How does a small protein hold on to a surface that is both oily and charged? The site on this bacterial acyltransferase posed that problem: its helices displayed aromatic and aliphatic side chains, with arginines among them and in a neighboring loop. Every effect on binding described here came from a model that predicts structures, and neither the structures nor the outcomes were measured in a laboratory.

The target sequence was: MMARLISSRLWFAQLILRLLPETRCFRFKRSLLCFAGAEVAADTRICSSASVLGSGSLEIGSDTWIGHQVLIVASASVSIGSYVDIGPRVFIGTGSHEIDSEDLRSAGKGVSSPIVIEDGAWIGAGAMIMPGVTIGTKAVVGAGALVRGDVTPRSIVVGVPAREVGTIDDKKDIL

The starting design, a 68-residue minibinder, was: DDIEEELKKLMDEMFELVMKMLRKGLGKELEEILEDAFKKYDDDDDEDIIEVFMKAVKRLQEVVEKNQ

This is the structural model for those sequences.
Amino acid sequence: MMARLISSRLWFAQLILRLLPETRCFRFKRSLLCFAGAEVAADTRICSSASVLGSGSLEIGSDTWIGHQVLIVASASVSIGSYVDIGPRVFIGTGSHEIDSEDLRSAGKGVSSPIVIEDGAWIGAGAMIMPGVTIGTKAVVGAGALVRGDVTPRSIVVGVPAREVGTIDDKKDIL
Amino acid sequence: DDIEEELKKLMDEMFELVMKMLRKGLGKELEEILEDAFKKYDDDDDEDIIEVFMKAVKRLQEVVEKNQ
Repeated sequence: MMARLISSRLWFAQLILRLLPETRCFRFKRSLLCFAGAEVAADTRICSSASVLGSGSLEIGSDTWIGHQVLIVASASVSIGSYVDIGPRVFIGTGSHEIDSEDLRSAGKGVSSPIVIEDGAWIGAGAMIMPGVTIGTKAVVGAGALVRGDVTPRSIVVGVPAREVGTIDDKKDIL
Repeated sequence: DDIEEELKKLMDEMFELVMKMLRKGLGKELEEILEDAFKKYDDDDDEDIIEVFMKAVKRLQEVVEKNQ
């Protein structure tokens, strides 16, 4: 059974995290998240303004950048690989609701699905990664993109909703 | 590594003290201690962060003991 985030420790970790300089003390920041039950590998840098929520699991590989004000909602598992660059204000959320046409609230039964961001991916600023999405190796997600489906390795996706516009082997200034 | 083990031990100690202070209604004093301990830290030196952490733990312990 994979280790899960422990909510009281996560709150404590983030209390301390907010007191640290935004782009320094990365080794200590990694240790804080590990104390809360995350698995964060070496050389990964997490900005102080990033937030982690949820009681699922969080794994982050080595030498990954988690940018300013990134929000990770790990109600189910979130797995982020190595050498991943996650831009500012990216949303990574595993939770949603079924649409309920019968009861008082449109947001019905809670559901969650894991998110996987594979090695070398680049997630542009302000992108939204929705539940159940796998972003393939070295894929590029354009700034502000709404990603509701899997992104094949090495592809470049942009827009709302995200659509493939090319591959990194064919690269242009698309972002 | 030895630094990571030391940090884990310090985090355990600080976590327990923080929770104890909150249960005793010492949230304001807790906030002051943590802000004071970390307010001037902007160094990327891991050894300095351990010293800051140890000082904070010591101060928290003193407050908890005074309010038993």

The binder had three helices. The first lay across target W11, F12, F28 and F35, the second met target L15, I16 and L19, and the following loop and third helix reached target R24 through F28. Each trial made its replacements in the running best and was compared with it.

Trial 1 combined M11K, L22N, L34A and F53I. Binder M11 had nestled among target F28, S31, L32 and F35, while L22 had touched target W11, L34 target L15 and I16, and F53 target F28. The calculation strongly disfavored the variant and could not place it reliably. A charge in an oily pocket was a plausible cause, but the other replacements also reduced nonpolar surface.

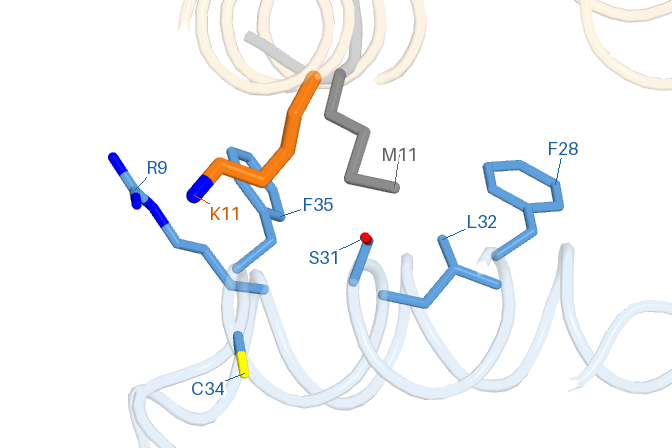
M11K, with the variant laid onto the earlier pose near target F28, L32 and F35, shows the old side chain in gray, the new one in orange and target residues in blue. Dashes in these pictures mark polar contacts in a single prediction; the text follows the consensus of the predictions, so the two can differ.

Trial 2 brought L30M and D42N. Binder L30, in the second helix, had no consistent partner, and D42, in the loop, had rested on target P21. The pair was predicted to stabilize the complex and became the running best. M30 reached target L15 and N42 grazed target R24 and C25, while binder F38 gained target F28 and L34 lost target I16. Methionine's longer reach may have extended the nonpolar interface, though neither replacement was tested alone.

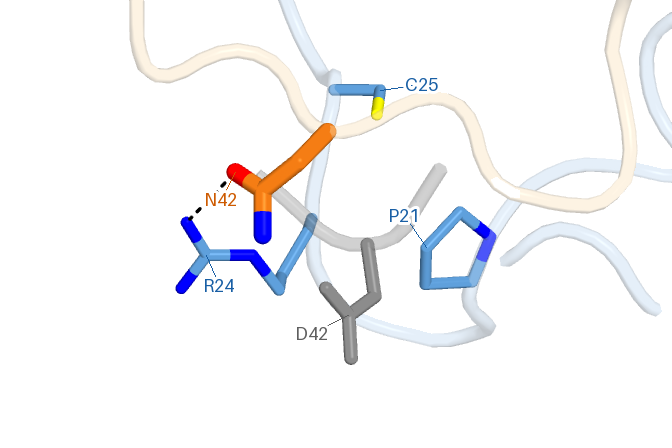
D42N is shown with target P21, R24 and C25.

Trial 3 tested F15Y and Y41F. Binder F15, in the first helix, had lain against target S8, R9, F12 and F35, and Y41, in the loop, against target C25. The modelled interface was about as good as before, so the running best stayed. Y15 kept its neighbors and hydrogen-bonded to target S8, and F41 added target L20. Binder D12 lost its salt bridge to target R9, perhaps offsetting those gains.

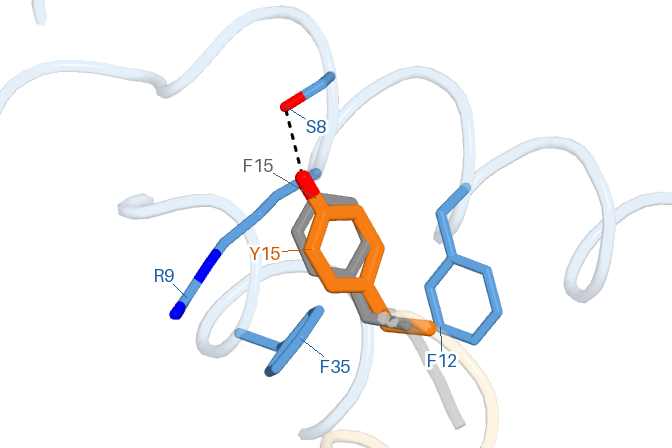
F15Y is shown with target S8, R9, F12 and F35.

In trial 4 the replacements were K39G and D43S. Binder K39 had only brushed target L19, whereas D43 had formed a salt bridge with target R24. The calculation showed no real preference, and neither was kept. G39 still brushed target L19, and S43 only skimmed target R24 and C25. This loop salt bridge seemed dispensable, possibly because water competes well for exposed charges.

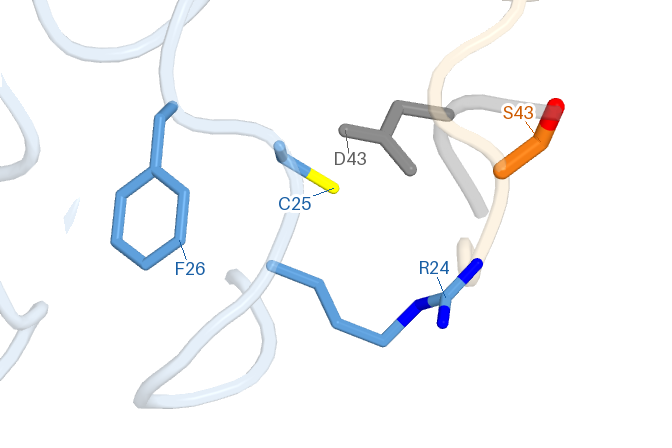
D43S is shown with target R24, C25 and F26.

Trial 5 paired M14F with N42Q. Binder M14 had leaned on target F12 from the first helix, and N42 had lain at the fringe of target R24 and C25. The change was predicted to destabilize the complex and was discarded. F14 added target I16, and Q42 touched target P21 and hydrogen-bonded to the backbone of target L19. However, binder M30 lost target L15, and F38 lost target I16 and F28. The larger ring may have crowded the second helix away.

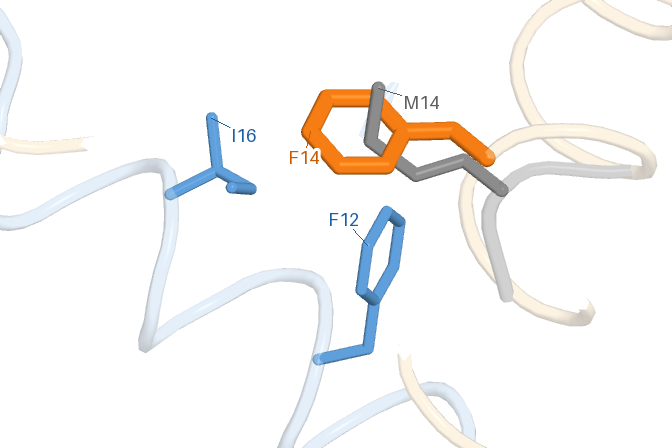
M14F is shown with target F12 and I16.

Trial 6 introduced M19E and D46W. Binder M19 had scarcely met target W11, and D46, in the third helix, had formed a salt bridge with target R27. Predicted stability was essentially unchanged, as was the running best. E19 grazed target S8, while W46 lay against target R27 and F28. Aromatic packing may have compensated for the lost charge pair.

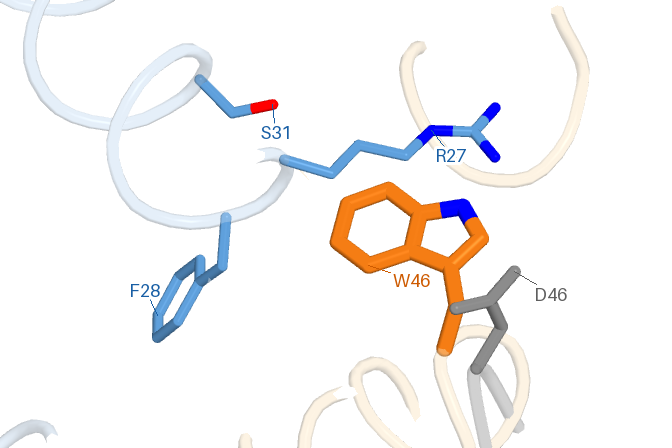
D46W is shown with target R27, F28 and S31.

Trial 7 made F15L, E35R and K39E. Binder F15 had contacted target S8, R9, F12 and F35, while E35 and K39 had only skirted target L19. The calculation rated the variant about level, and it was set aside. L15 in the binder gave up target S8 but kept the rest, R35 remained marginal, and E39 had no lasting partner. Leucine apparently covered enough of the patch, and the charge reversals lay at the periphery.

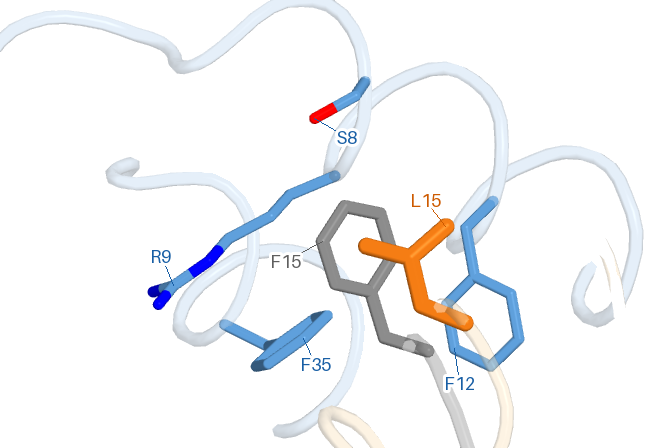
F15L is shown with target S8, R9, F12 and F35.

Trial 8 took up E35K and D46Q, replacing the binder's light touch on target L19 and its salt bridge from position 46 to target R27. The modelled interface neither improved nor deteriorated appreciably, and the running best stood. K35 stayed peripheral, Q46 rested against target R27, and binder D44 gained a hydrogen bond to the backbone of target F26. Again, position 46 seemed not to need a charge.

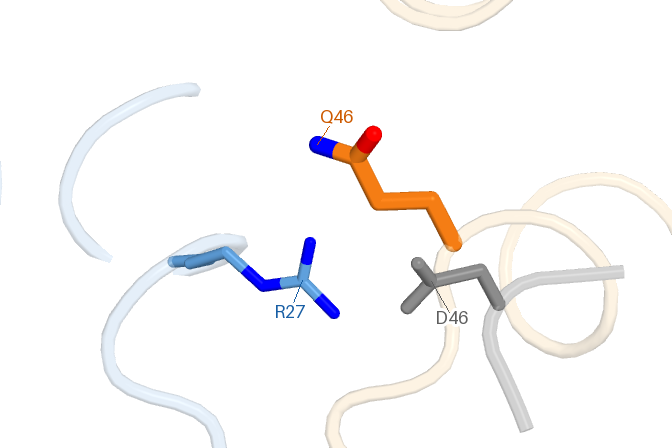
D46Q is shown with target R27.

Trial 9 joined L34E to D43Y. Binder L34 had packed against target L15, and D43 had paired with target R24. The modelled interface deteriorated sharply, and both were dropped. E34 shifted to target L19, and Y43 settled on target L20, P21 and C25, while binder M30 and F38 lost nonpolar contacts. Since serine had been tolerated at 43, the carboxylate among target leucines was the likelier cause, although tyrosine's bulk could have contributed.

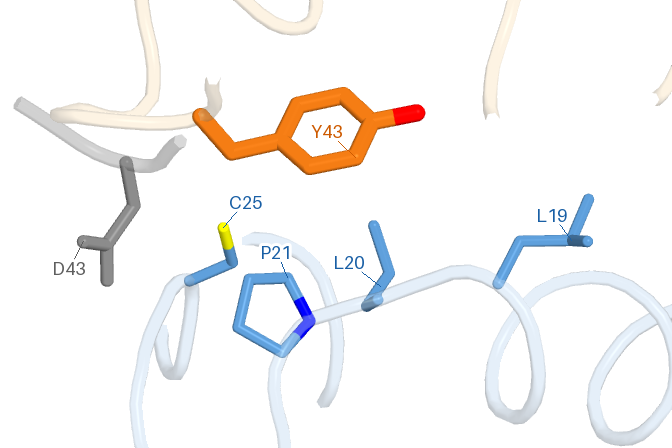
D43Y is shown with target L19, L20, P21 and C25, with the old binder laid onto the new pose.

Trial 10 comprised M14E, E35F and F38S. Binder M14 had touched target F12, E35 had brushed target L19, and F38 had spanned target I16, L19 and F28. This set was predicted to destabilize the complex severely and was not kept. S38 retained only target L19, the new phenylalanine at 35 hardly engaged, and E14 sat against target F12. Binder M30 and L34 both lost target L15. Removing a spanning ring and putting a charge beside an aromatic could each have been costly.

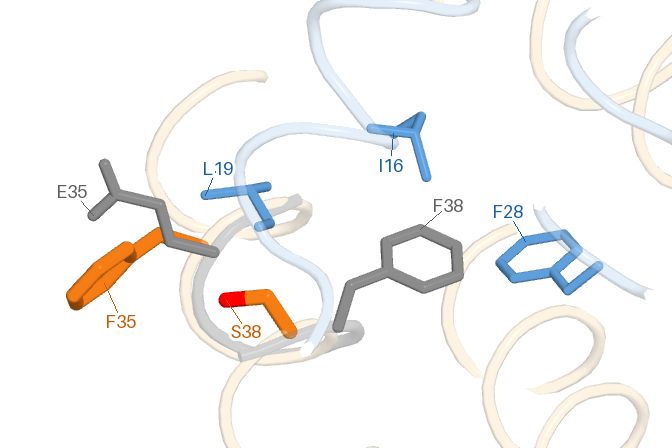
F38S and E35F are shown with target I16, L19 and F28.

Trial 11 tried M11F, F15K and I49L. Binder M11 had occupied the pocket by target F28 and L32, F15 had covered target F12 and F35, and I49 had touched target F28 from the third helix. The variant was heavily disfavored by the calculation, with no dependable pose. Phenylalanine may have crowded the pocket, or lysine may have suited neither the aromatic patch nor nearby target R9.

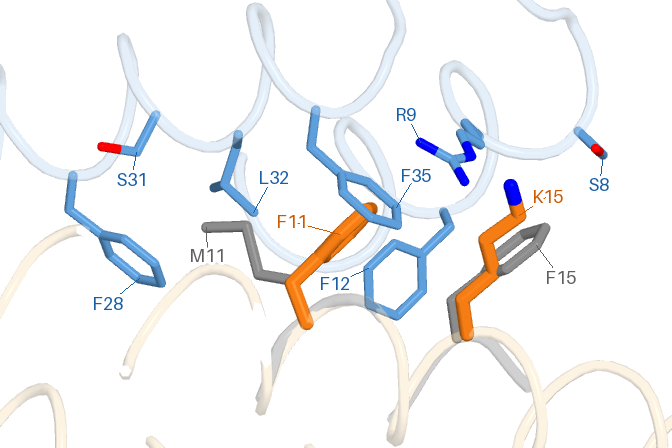
M11F and F15K are shown near target R9, F12, F28 and F35, with the variant laid onto the earlier pose.

Trial 12 applied L7F, M11I and F15Y along the first helix. Binder L7 had touched only target F28, with M11 in the adjacent pocket and F15 over target F12 and F35. The modelled interface improved, and this became the running best. F7 spread over target R27, F28 and S31, I11 kept methionine's partners, and Y15 hydrogen-bonded to target S8. Binder D1 and I3 also engaged target R27, although F38 lost target I16 and F28. F15Y had brought no gain in trial 3, so the broader ring at 7 or the less flexible isoleucine may have mattered more.

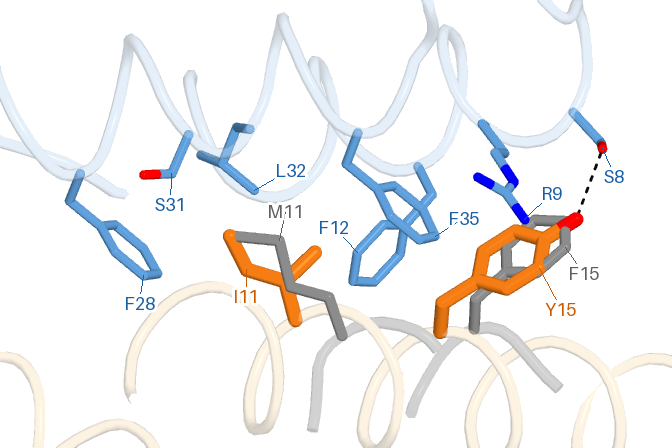
M11I and F15Y are shown with target S8, F12, F28, L32 and F35.

Trial 13 made F7L, I11L, Y15V and D44F. Binder F7, I11 and Y15 had covered the stretch from target R27 and F28 to S8 and F12, while D44 had touched target R24 and hydrogen-bonded to the backbone of target C25. The calculation disfavored the set by a wide margin and gave no trustworthy pose. Leucine had served at 7 before, so suspicion fell more on the reshaped residue at 11, the short valine and the lost hydrogen-bonding group in the loop.

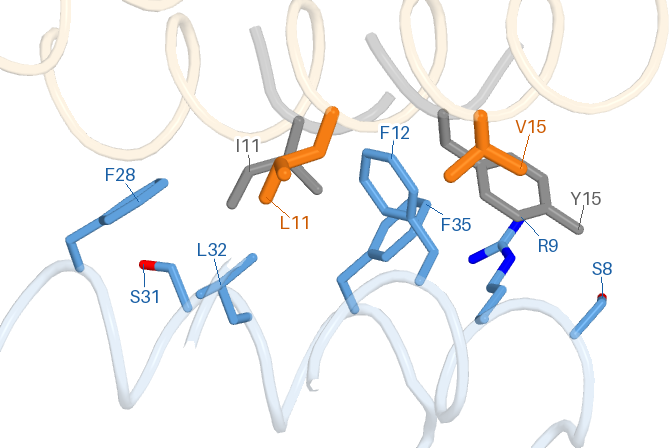
I11L and Y15V are shown with target S8, F12, F28, L32 and F35.

Trial 14 combined M14Q, Y15E, F38L and Y41F. Binder M14 and Y15 had shared target F12, F38 had met target L19 and L20, and Y41 target P21 and C25. A large destabilization was predicted, and the binder's position was uncertain. Y41F had been tolerated earlier. Polar groups over target F12 offered a likely explanation, though the smaller side chain at 38 could not be excluded.

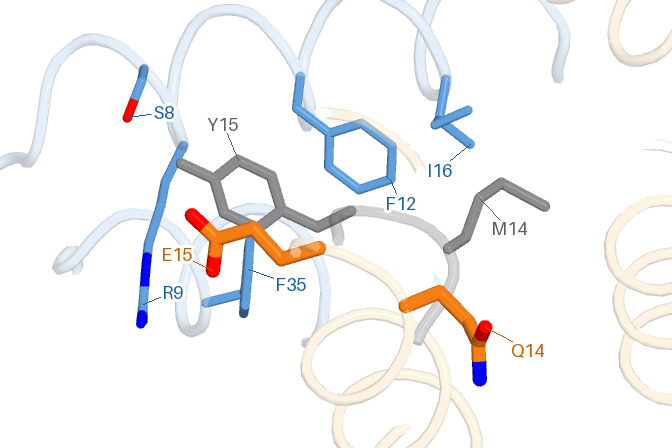
Y15E and M14Q are shown near target R9, F12 and F35, with the variant laid onto the earlier pose.

Trial 15 tested I11W and D46F. Binder I11 had filled the pocket lined by target F28, S31, L32 and F35, and D46 had paired with target R27. The modelled interface deteriorated greatly, leaving the running best in place. W11 in the binder added target F12 and I16 and hydrogen-bonded to target S31, while F46 touched target F28. The added contacts did not explain the decline. Because position 46 had accepted tryptophan, an oversized ring at 11 was the more plausible cause.

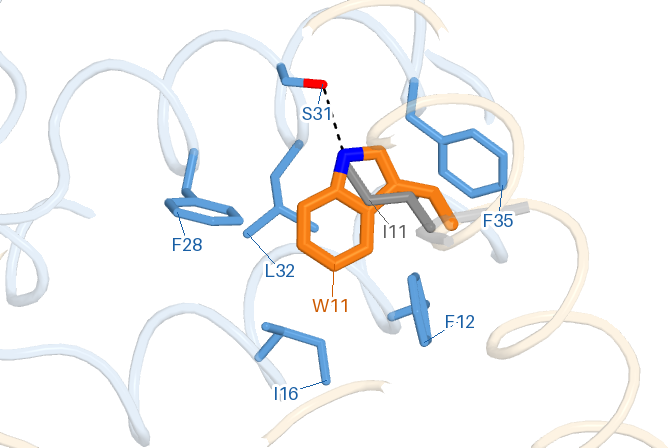
I11W is shown with target F12, I16, F28, S31, L32 and F35.

Trial 16 brought E4D, E35K, K39G and F53M. Binder E4 had formed a salt bridge with target R30, E35 had grazed target L19, K39 had lacked a regular partner, and F53 had rested on target F28. The calculation favored the combination, which became the running best. D4 paired with both target R27 and R30, M53 kept target F28, and K35 and G39 only brushed target L19. Binder F38 regained target I16 and F28 while losing target L20. E35K and K39G had appeared in neutral trials, which pointed tentatively to the shorter acid at 4 or to repacking around M53.

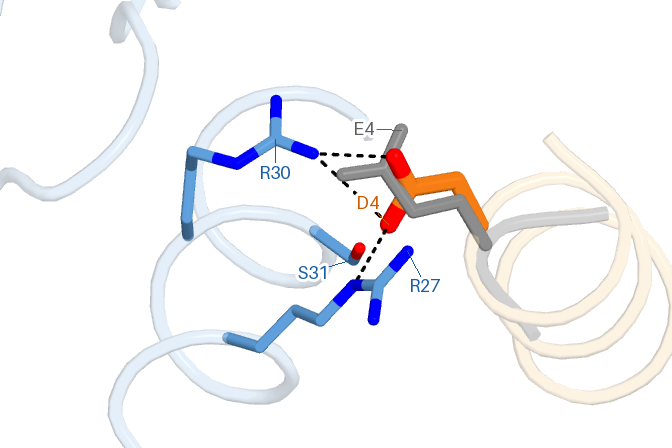
E4D is shown with target R27, R30 and S31.

That design was the best overall, and its modelled interface was confident and greatly improved over the start. It carried E4D, L7F, M11I, F15Y, L30M, E35K, K39G, D42N and F53M.

Its sequence was: DDIDEEFKKLIDEMYELVMKMLRKGLGKEMEEILKDAFGKYNDDDDEDIIEVMMKAVKRLQEVVEKNQ

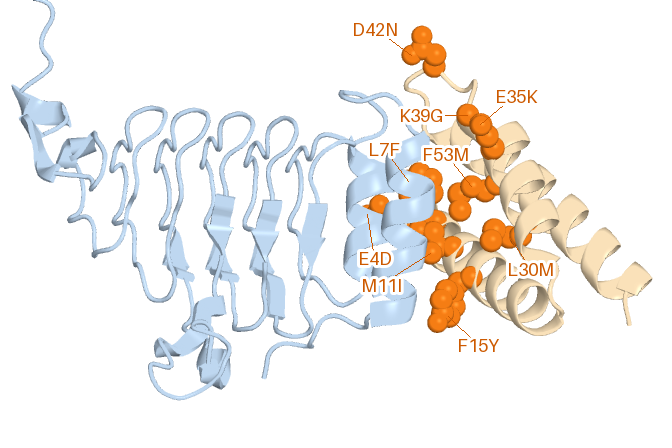
The final complex is shown with the target in pale blue, the binder in pale orange and side chains that differ from the start as orange spheres.

What, then, did this target want? With the caution that replacements always came in groups, the predictions favored a continuous nonpolar face. On the binder's first helix, that meant phenylalanine at 7 and isoleucine or methionine at 11 around target F28, methionine at 14, and tyrosine, phenylalanine or leucine at 15 over target F12. Binder M30, L34 and F38 covered target L15, I16 and L19, and I49 and M53 closed in on target F28. At the rim, the favored design placed acids near target R27 and R30 and kept D44 at the backbone of target C25, while binder positions 35, 39 and 46 tolerated varied chemistry. The predictions argued against charges at binder 11, 14, 15 or 34, large rings at 11 or 14, and small side chains at 15, 34 or 38.